The target is a bacterial flavodoxin-like domain-containing protein.

Target sequence: MAKELVLYFSVYGTSKIVAEEIAKQTGADIREIEPVIPYDSNRDHYNALTRLAKKEHDEDQRPAIKNRIDITAYDRIYLGYSMWWYTFPMIIYTLFEQYDFSGKTIIPFNTHMCSKDGGTYKTIRELAPGQGCSKVCPSQCETRRTIPRRQ

Starting nanobody, numbered sequentially along the chain: QVQLVESGGGSVQAGGSLRLSCVASGDIRSLNARGWFRQAPGKEREGVAALLALDGYPYYADSVKGRFTVSLDNAKNTVYLQMNSLKPEDTALYYCAASTSDSDDYLSVSKYNYWGQGTQVTVSA

Folding the sequences together gives this model.
């Protein structure tokens, strides 16, 4: 049996809600990707986060991950994130640089995006060569909290 | 420079559905928000829905929540407005818009720099 992990990054909680539902339905373990420098989760400060995220992207930054995430025991990983500035948040690049996803199946899910993968599946394959990426069946967009089906 | 072209307008009876499309070209990676606006005869233009660049978070006017869905196909640079359970009061000229402003009101007309020509939606009783 494939051991399964739900691994997610969430500032405003929307990816967390989906991640928790996937874990409930699949029985997978669940882990949050926690940044060393926390992002401001106060929605009144949305514009400041928008500018910070743009700067991270334009400067190709690698925000540090605070928590230790042991992926070695898992064969299948549901990877959850919001799209940030038309791609995934830069901390996801940090994740792929610090952990070896070789030989693992990665099932990405994103929230509040209607594009199928927005190019992020190709980027995931480039960052984790040799991984077995199962086809993800996202909804027309993330307008309904549709959970990716296992393939 | 950003150019926006809407399509998908038309006539439907109340309770029907339509899907509007807005194709963007130019410097689209600089946009803080993509939005849909509408103007009914004799009324001012009003915000309907917006998608925020930071996280793709959708924002809706109260009058359309639960009936309309805004979405983005990033590969095609296309924003959609899926309009379900249409009512005669949804009859309007619908505009696609884009903003380079980090506004705290993404449904305000004044915060949007780029506009399409509009596509007509007519909902008959």
């Amino acid at each position: 049996m494939a051991k399964e992990l739900v691994l997610y990054f969430s500032v405003y909680g929307t990816s967390k809600i989906v991640a928790e539902e996937i874990a409930k339905q699949t029985g997978a373990d669940i882990r949050e990707i926690e940044p060393v420098i926390p992002y401001d989760s106060n929605r009144d400060h949305y514009n400041a986060l928008t500018r910070l995220a743009k700067k991270e992207h334009d400067e190709d930054q690698r925000p540090a991950i605070k928590n230790r995430i042991d992926i070695t025991a898992y064969d299948r990983i549901y990877l959850g994130y919001s799209m940030w500035w038309y791609t995934f948040p830069m901390i996801i690049y940090t994740l792929f640089e610090q952990y070896d996803f070789s030989g693992k199946t990665i099932i990405p899910f994103n929230t509040h995006m209607c594009s199928k993968d927005g190019g992020t599946y190709k980027t995931i394959r480039e960052l984790a060569p040799g991984q077995g990426c199962s086809k993800v069946c996202p909804s027309q967009c993330e307008t309904r909290r549709t959970i990716p089906r296992r393939q | 420079q950003v150019q926006l072209v809407e399509s998908g307008g038309g006539s439907v009876q109340a309770g029907g559905s339509l899907r509007l499309s807005c194709v963007a070209s130019g410097d689209i990676r600089s946009l803080n928000a993509r939005g849909w606006f509408r103007q009914a005869p004799g009324k001012e233009r009003e915000g309907v829905a917006a998608l925020l660049a930071l996280d793709g978070y959708p924002y809706y006017a109260d009058s359309v929540k639960g009936r309309f869905t805004v979405s983005l196909d990033n590969a095609k640079n296309t924003v959609y407005l899926q309009m379900n359970s249409l009512k005669p009061e949804d009859t309007a000229l619908y505009y696609c818009a884009a903003s380079t402003s980090d506004s705290d009101d993404y449904l305000s007309v004044s915060k949007y720099n780029y506009w399409g020509q509009g596509t007509q939606v007519t909902v008959s009783a």

All structures and binding changes here come from computational predictions, not from measurements.

What does D55N do in the nanobody's CDR2? Predicted binding is sharply reduced. Asp55 hydrogen-bonds to and rests against the target's Tyr46, while its backbone pairs with Met83. The mutant cannot be placed reliably on the target. Asparagine is almost the same shape as aspartate, so the negative charge probably matters. The starting design remains the baseline.

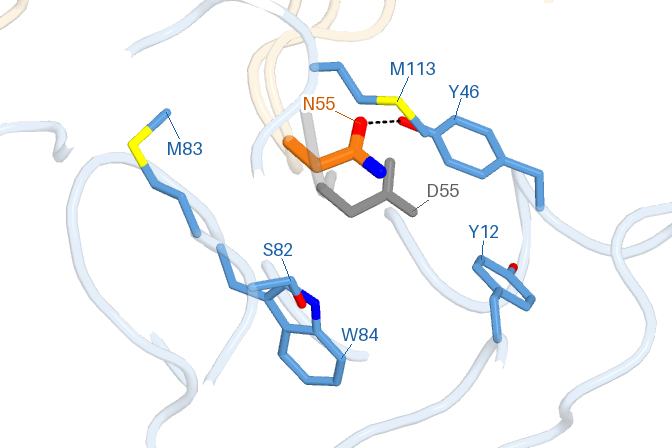
D55N near target residues Tyr46, Ser82, Met83 and Trp84, with the old side chain gray, the new one orange and the target's residues blue. Here and below, any dashes link polar atoms that lie close in one sampled model; some don't hold up in repeat predictions, and the text doesn't count them.

How does A53L, also in CDR2, fare? The modelled interface deteriorates. Ala53 lies against the target's Trp85 and Tyr86 and makes a backbone hydrogen bond with Trp85. With leucine, no dependable binding arrangement emerges, perhaps because such a close backbone approach leaves little room for a larger side chain.

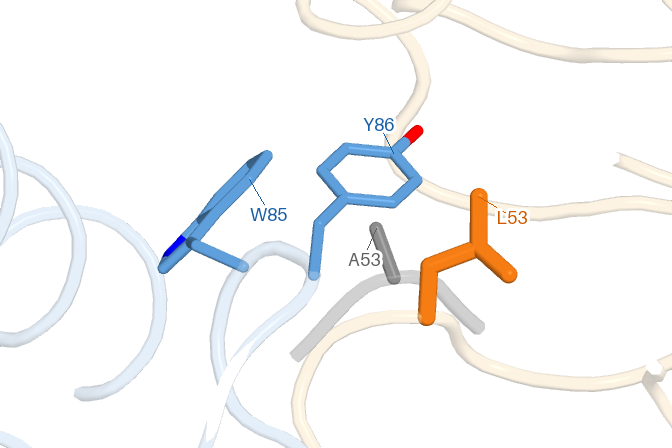
A53L beside target residues Trp85 and Tyr86.

What about S103D in CDR3? Predicted binding is essentially unchanged. Serine and aspartate both only graze the target's Asn47. The nanobody's Tyr57 and Tyr59 pick up contacts near the target's C-terminus, without apparent benefit, and the baseline stays.

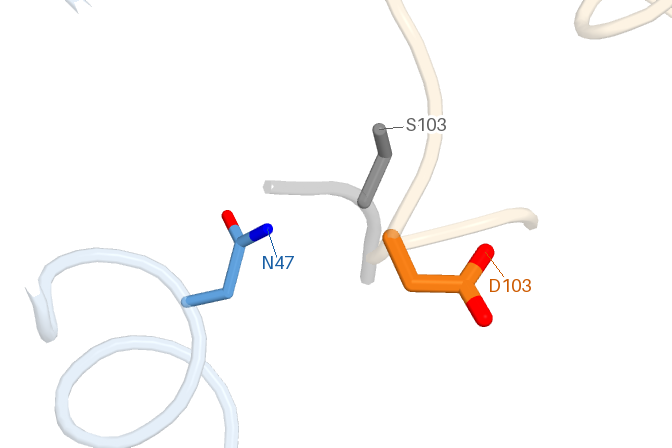
S103D with the target's Asn47.

What happens with G56A in CDR2? The modelled interaction holds about steady. Glycine and alanine each make only glancing contact around the target's Met113. Nearby, the nanobody's Leu54 trades a backbone hydrogen bond with Trp85 for one with Tyr46, and its Asp55 loses the bond to Tyr46. The methyl group seems tolerated, but it is not kept.

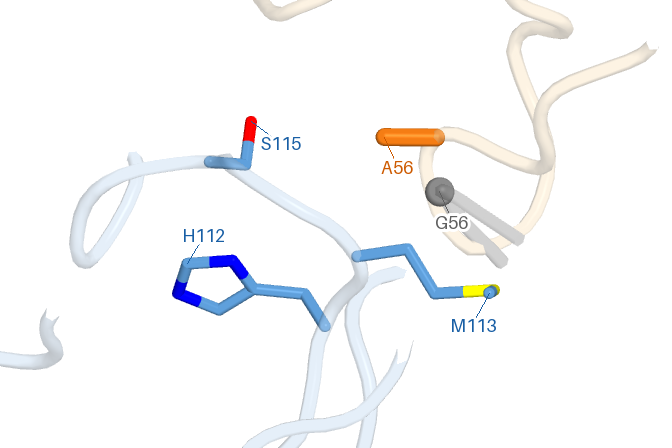
G56A near target residues His112, Met113 and Ser115.

How does the pairing of I28L in CDR1 and A53K in CDR2 turn out? It is predicted to diminish binding greatly, and the mutant has no trustworthy position on the target. Ile28 only brushes the target's Tyr86, whereas Ala53 fits closely against Trp85 and Tyr86. Given the leucine result at 53, crowding by lysine is a reasonable suspicion, though neither mutation is tested alone.

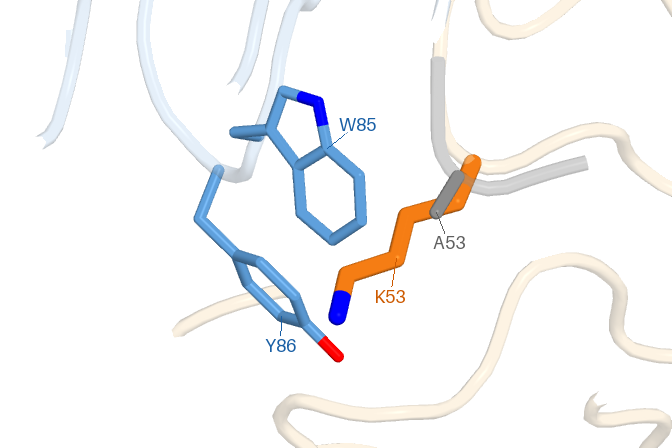
A53K beside target residues Trp85 and Tyr86.

What comes of combining N32Y in CDR1 with L54V in CDR2? The modelled interface improves greatly. Asn32 hardly reaches the target's Thr50 and Trp85, but tyrosine lies against both and against Lys54. The nanobody's Val54 nestles among Tyr46, Thr50, Trp84 and Trp85, with a backbone hydrogen bond to Tyr46 replacing those Leu54 makes to the tryptophans. Its neighbour Asp55 shifts its hydrogen bond from Tyr46 to Ser82 and meets Tyr12. Better filling of this aromatic patch may explain the gain, but the credit cannot be divided. The double mutant becomes the baseline.

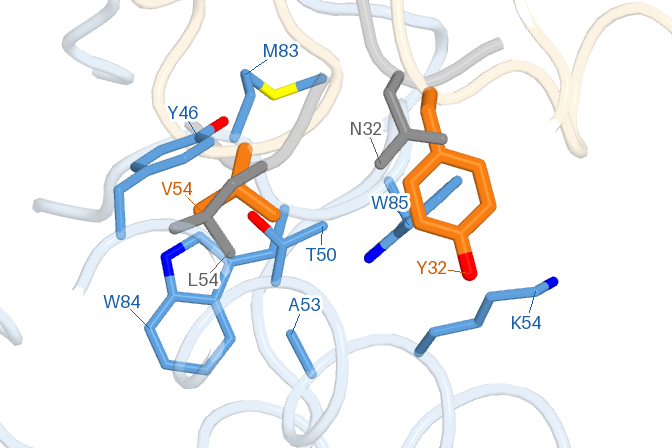
N32Y and L54V among target residues Tyr46, Thr50, Lys54, Trp84 and Trp85.

What is the effect of V54W? The modelled interaction gets far weaker, and no credible placement is found. The nanobody's Val54 sits between the target's helical Tyr46 and Thr50 and its loop residues Trp84 and Trp85. A space that accepts valine or leucine is probably too tight for an indole ring.

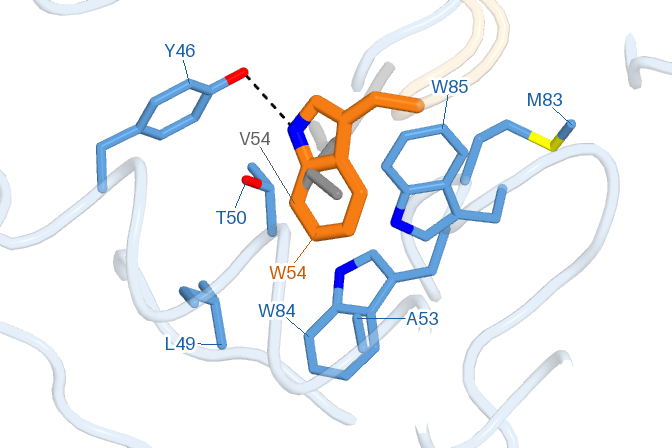
V54W among target residues Tyr46, Leu49, Thr50, Trp84 and Trp85.

What does D55E bring? It is predicted to boost binding. Glutamate retains aspartate's contact with the target's Tyr12, its hydrogen bond to Ser82 and its backbone pairing with Met83. It gives up a backbone bond with Met113, but now touches and hydrogen-bonds to Trp84. The extra methylene seems to extend the reach while preserving the charge that asparagine lacks. D55E joins the baseline.

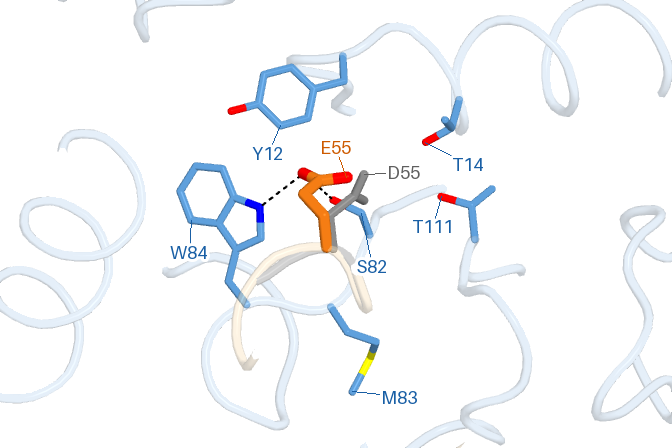
D55E with target residues Tyr12, Ser82, Met83 and Trp84.

How does CDR2 respond to L52F? Predicted binding is reduced. Leucine and phenylalanine both lean on the target's Tyr46, so the contacts do not explain the loss. The rigid ring may simply fit less comfortably, and Leu52 stays.

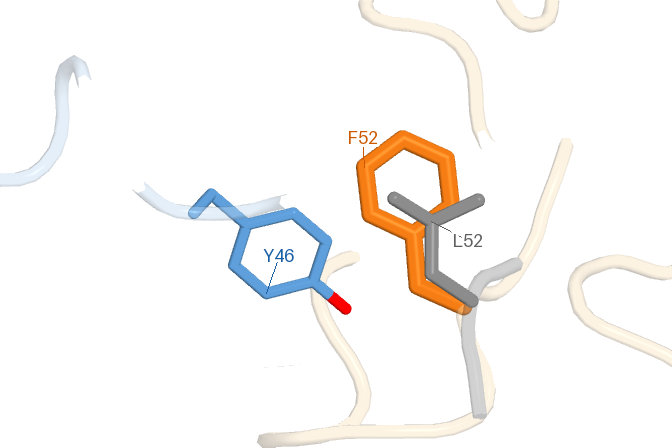
L52F next to the target's Tyr46.

What follows from Y57Q in CDR2 together with D102R in CDR3? The modelled interface deteriorates. Tyr57 rests on the target's Tyr46, whereas glutamine only skims Arg43. Asp102 forms a salt bridge with the target's Arg51, and arginine instead puts a positive charge beside it. Both the lost aromatic contact and the repulsion could contribute, and this mutant does not separate them.

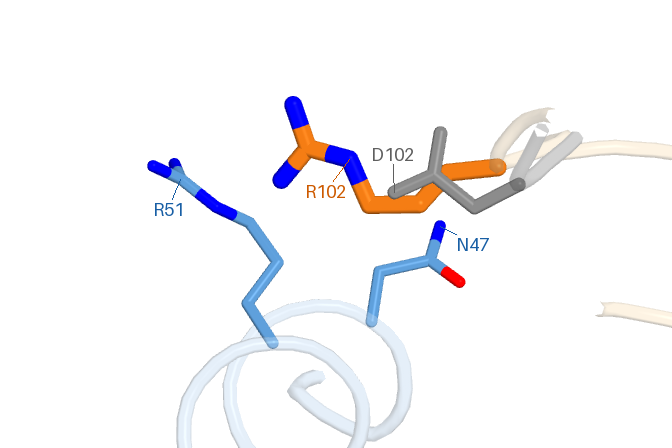
D102R facing target residues Asn47 and Arg51.

Where does P58K in CDR2 lead? The modelled interaction gets stronger. Pro58 sits against the target's Met113, while lysine makes only slight contact with Cys114, and the nanobody's Tyr106 loses its hydrogen bond to Asn47. These contacts do not account for the gain, though removing proline's backbone constraint might help the loop settle. P58K is carried into the baseline.

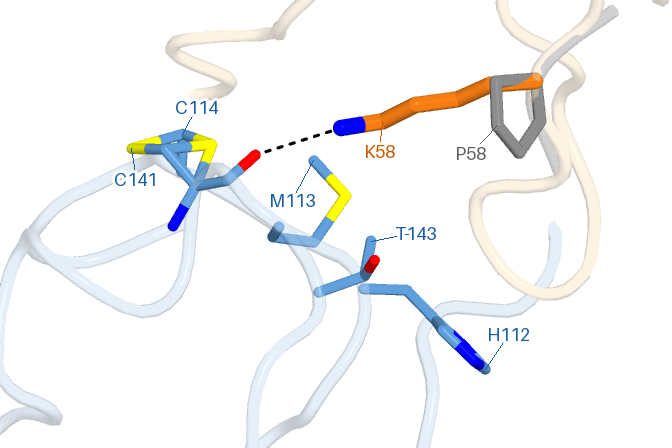
P58K near target residues His112, Met113 and Cys114.

What happens with Y32L in CDR1? Predicted binding is about the same. Leucine keeps tyrosine's packing against the target's Thr50 and Trp85 but no longer reaches Lys54, and the nanobody's Tyr106 regains its bond to Asn47. Hydrophobic coverage appears to matter more here than the ring itself. The baseline keeps Tyr32.

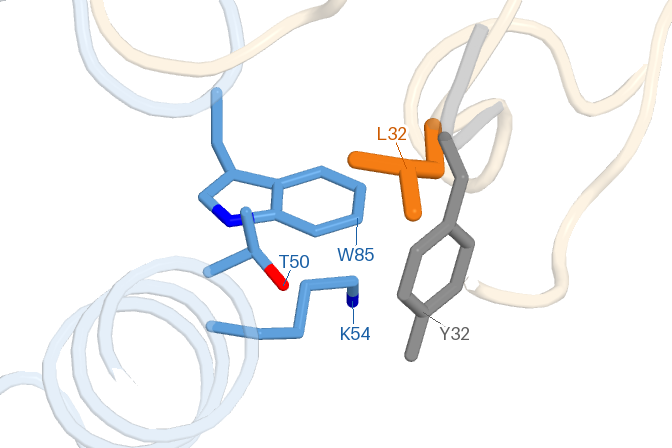
Y32L with target residues Thr50, Lys54 and Trp85.

How does S103E in CDR3 fare? It is predicted to diminish binding. In the current baseline, Ser103 makes a backbone hydrogen bond to the target's Asn47, which glutamate only grazes. Yet the nanobody's Asp102, Asp104 and Tyr106 all gain hydrogen bonds to Asn47, so the contacts give no clear reason for the decline.

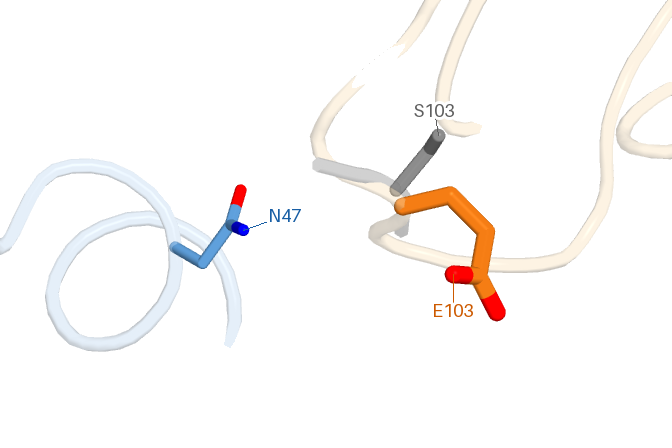
S103E with the target's Asn47.

What does G56N do in CDR2? The modelled interface neither improves nor deteriorates appreciably. Asparagine settles against the target's His112, which glycine scarcely meets. The nanobody's Tyr106 regains its bond to Asn47, while its framework residue Asn74 loses one to the backbone of Gly118. As with alanine, a modest side chain seems acceptable, and Gly56 stays.

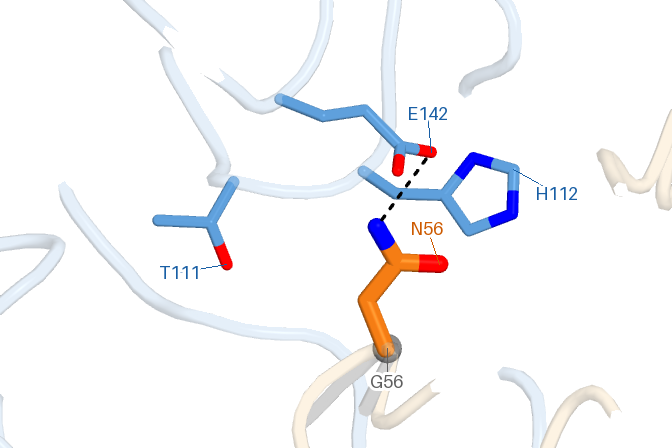
G56N near target residues Thr111, His112 and Glu142.

And S103Q in CDR3? Predicted binding is effectively unchanged, as is the baseline. Glutamine preserves serine's backbone hydrogen bond to the target's Asn47, and the nanobody's Tyr106 bonds there too. With glutamine tolerated here and aspartate on the starting design, neither length nor charge alone seems to explain glutamate's result.

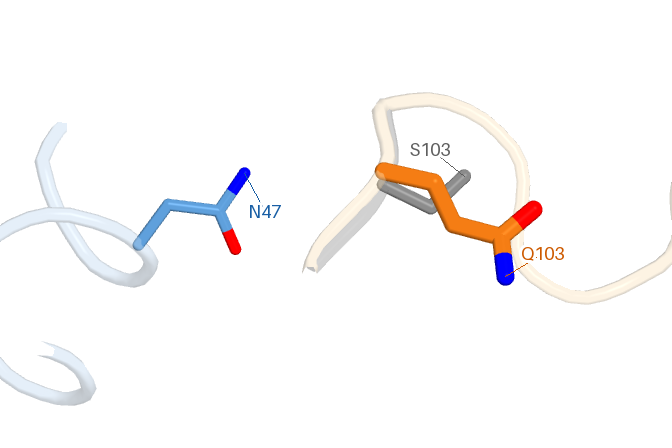
S103Q with the target's Asn47.

What is the result of I28V in CDR1? The modelled interaction stays much as it is. Both side chains lie at the fringe of the interface, just brushing the target's Tyr86. New contacts from the nanobody's Tyr57 and Tyr59 to the target's C-terminal stretch again bring no evident gain, and Ile28 is retained.

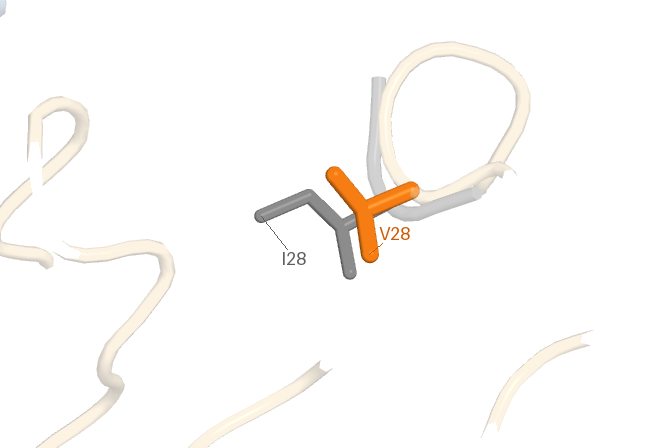
I28V, with no target residue close enough to be drawn.

How does Y32D in CDR1 turn out? Predicted binding is reduced. Aspartate still meets the target's Trp85 but loses Thr50 and Lys54. In CDR3, Asp102 and Ser103 also lose their packing and backbone bond, respectively, to the target's Asn47. A short, charged side chain probably covers this surface less well than tyrosine or leucine.

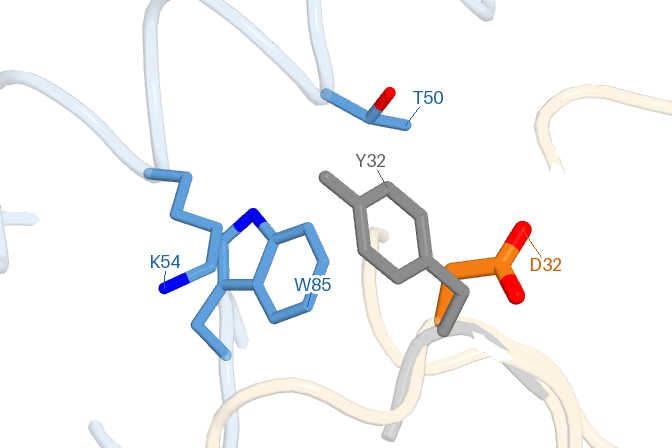
Y32D with target residues Thr50, Lys54 and Trp85.

What does V54A do in CDR2? The modelled interface deteriorates badly. Alanine keeps the backbone hydrogen bond to the target's Tyr46 and still touches Tyr46 and Thr50, but it loses valine's packing with Leu49, Trp84 and Trp85. The nanobody's Tyr106 bonds to Asn47 again without making up the loss. Alanine apparently underfills the space that tryptophan overfills.

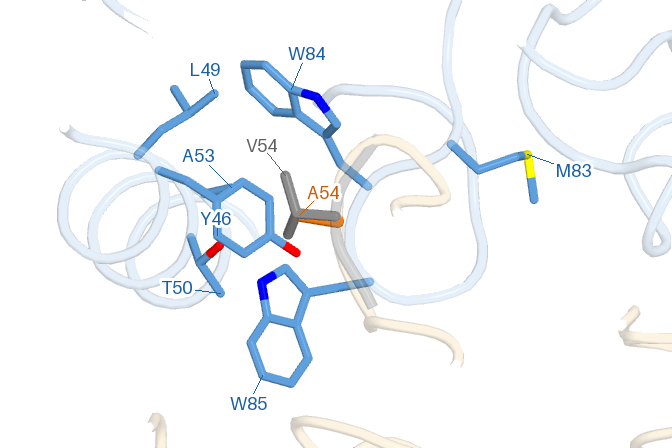
V54A among target residues Tyr46, Leu49, Thr50, Trp84 and Trp85.

The best design overall carries N32Y, L54V, D55E and P58K. Its predicted binding is far stronger than that of the starting nanobody, and its interface is modelled with confidence.

Final sequence: QVQLVESGGGSVQAGGSLRLSCVASGDIRSLYARGWFRQAPGKEREGVAALLAVEGYKYYADSVKGRFTVSLDNAKNTVYLQMNSLKPEDTALYYCAASTSDSDDYLSVSKYNYWGQGTQVTVSA

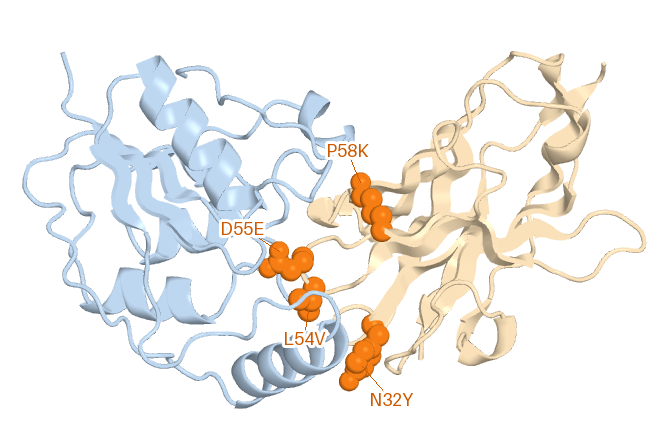
The whole final complex, with the target pale blue, the nanobody pale orange and the side chains that differ from the start as orange spheres.

The predictions favor a binder whose CDR2 fits closely between the target's Tyr46–Thr50 helix and its Ser82–Tyr86 loop. Binder position 53 does best with a small alanine and position 54 with a mid-sized aliphatic residue such as valine. Position 55 prefers an acid, especially glutamate, which in the final model hydrogen-bonds to the target's Ser82, Trp84 and His112. Tyrosine or leucine at binder position 32 covers the target's Thr50 and Trp85. Leucine is preferred to phenylalanine at 52, and lysine to proline at 58, for reasons that remain unclear.

Around this core, the favored design keeps Tyr57 against the target's Tyr46 and Asp102 paired with its Arg51, although these are only tested together. The binder's Arg29, Leu31, Leu72 and Asn74 surround the target's Tyr86 but are never varied. Binder positions 28, 56 and 103 tolerate some change without gaining from it. The predictions argue against bulk at 53, a very large or very small residue at 54, a neutral amide at 55, aspartate at 32, glutamate at 103 and, more tentatively, a positive charge facing the target's Arg51.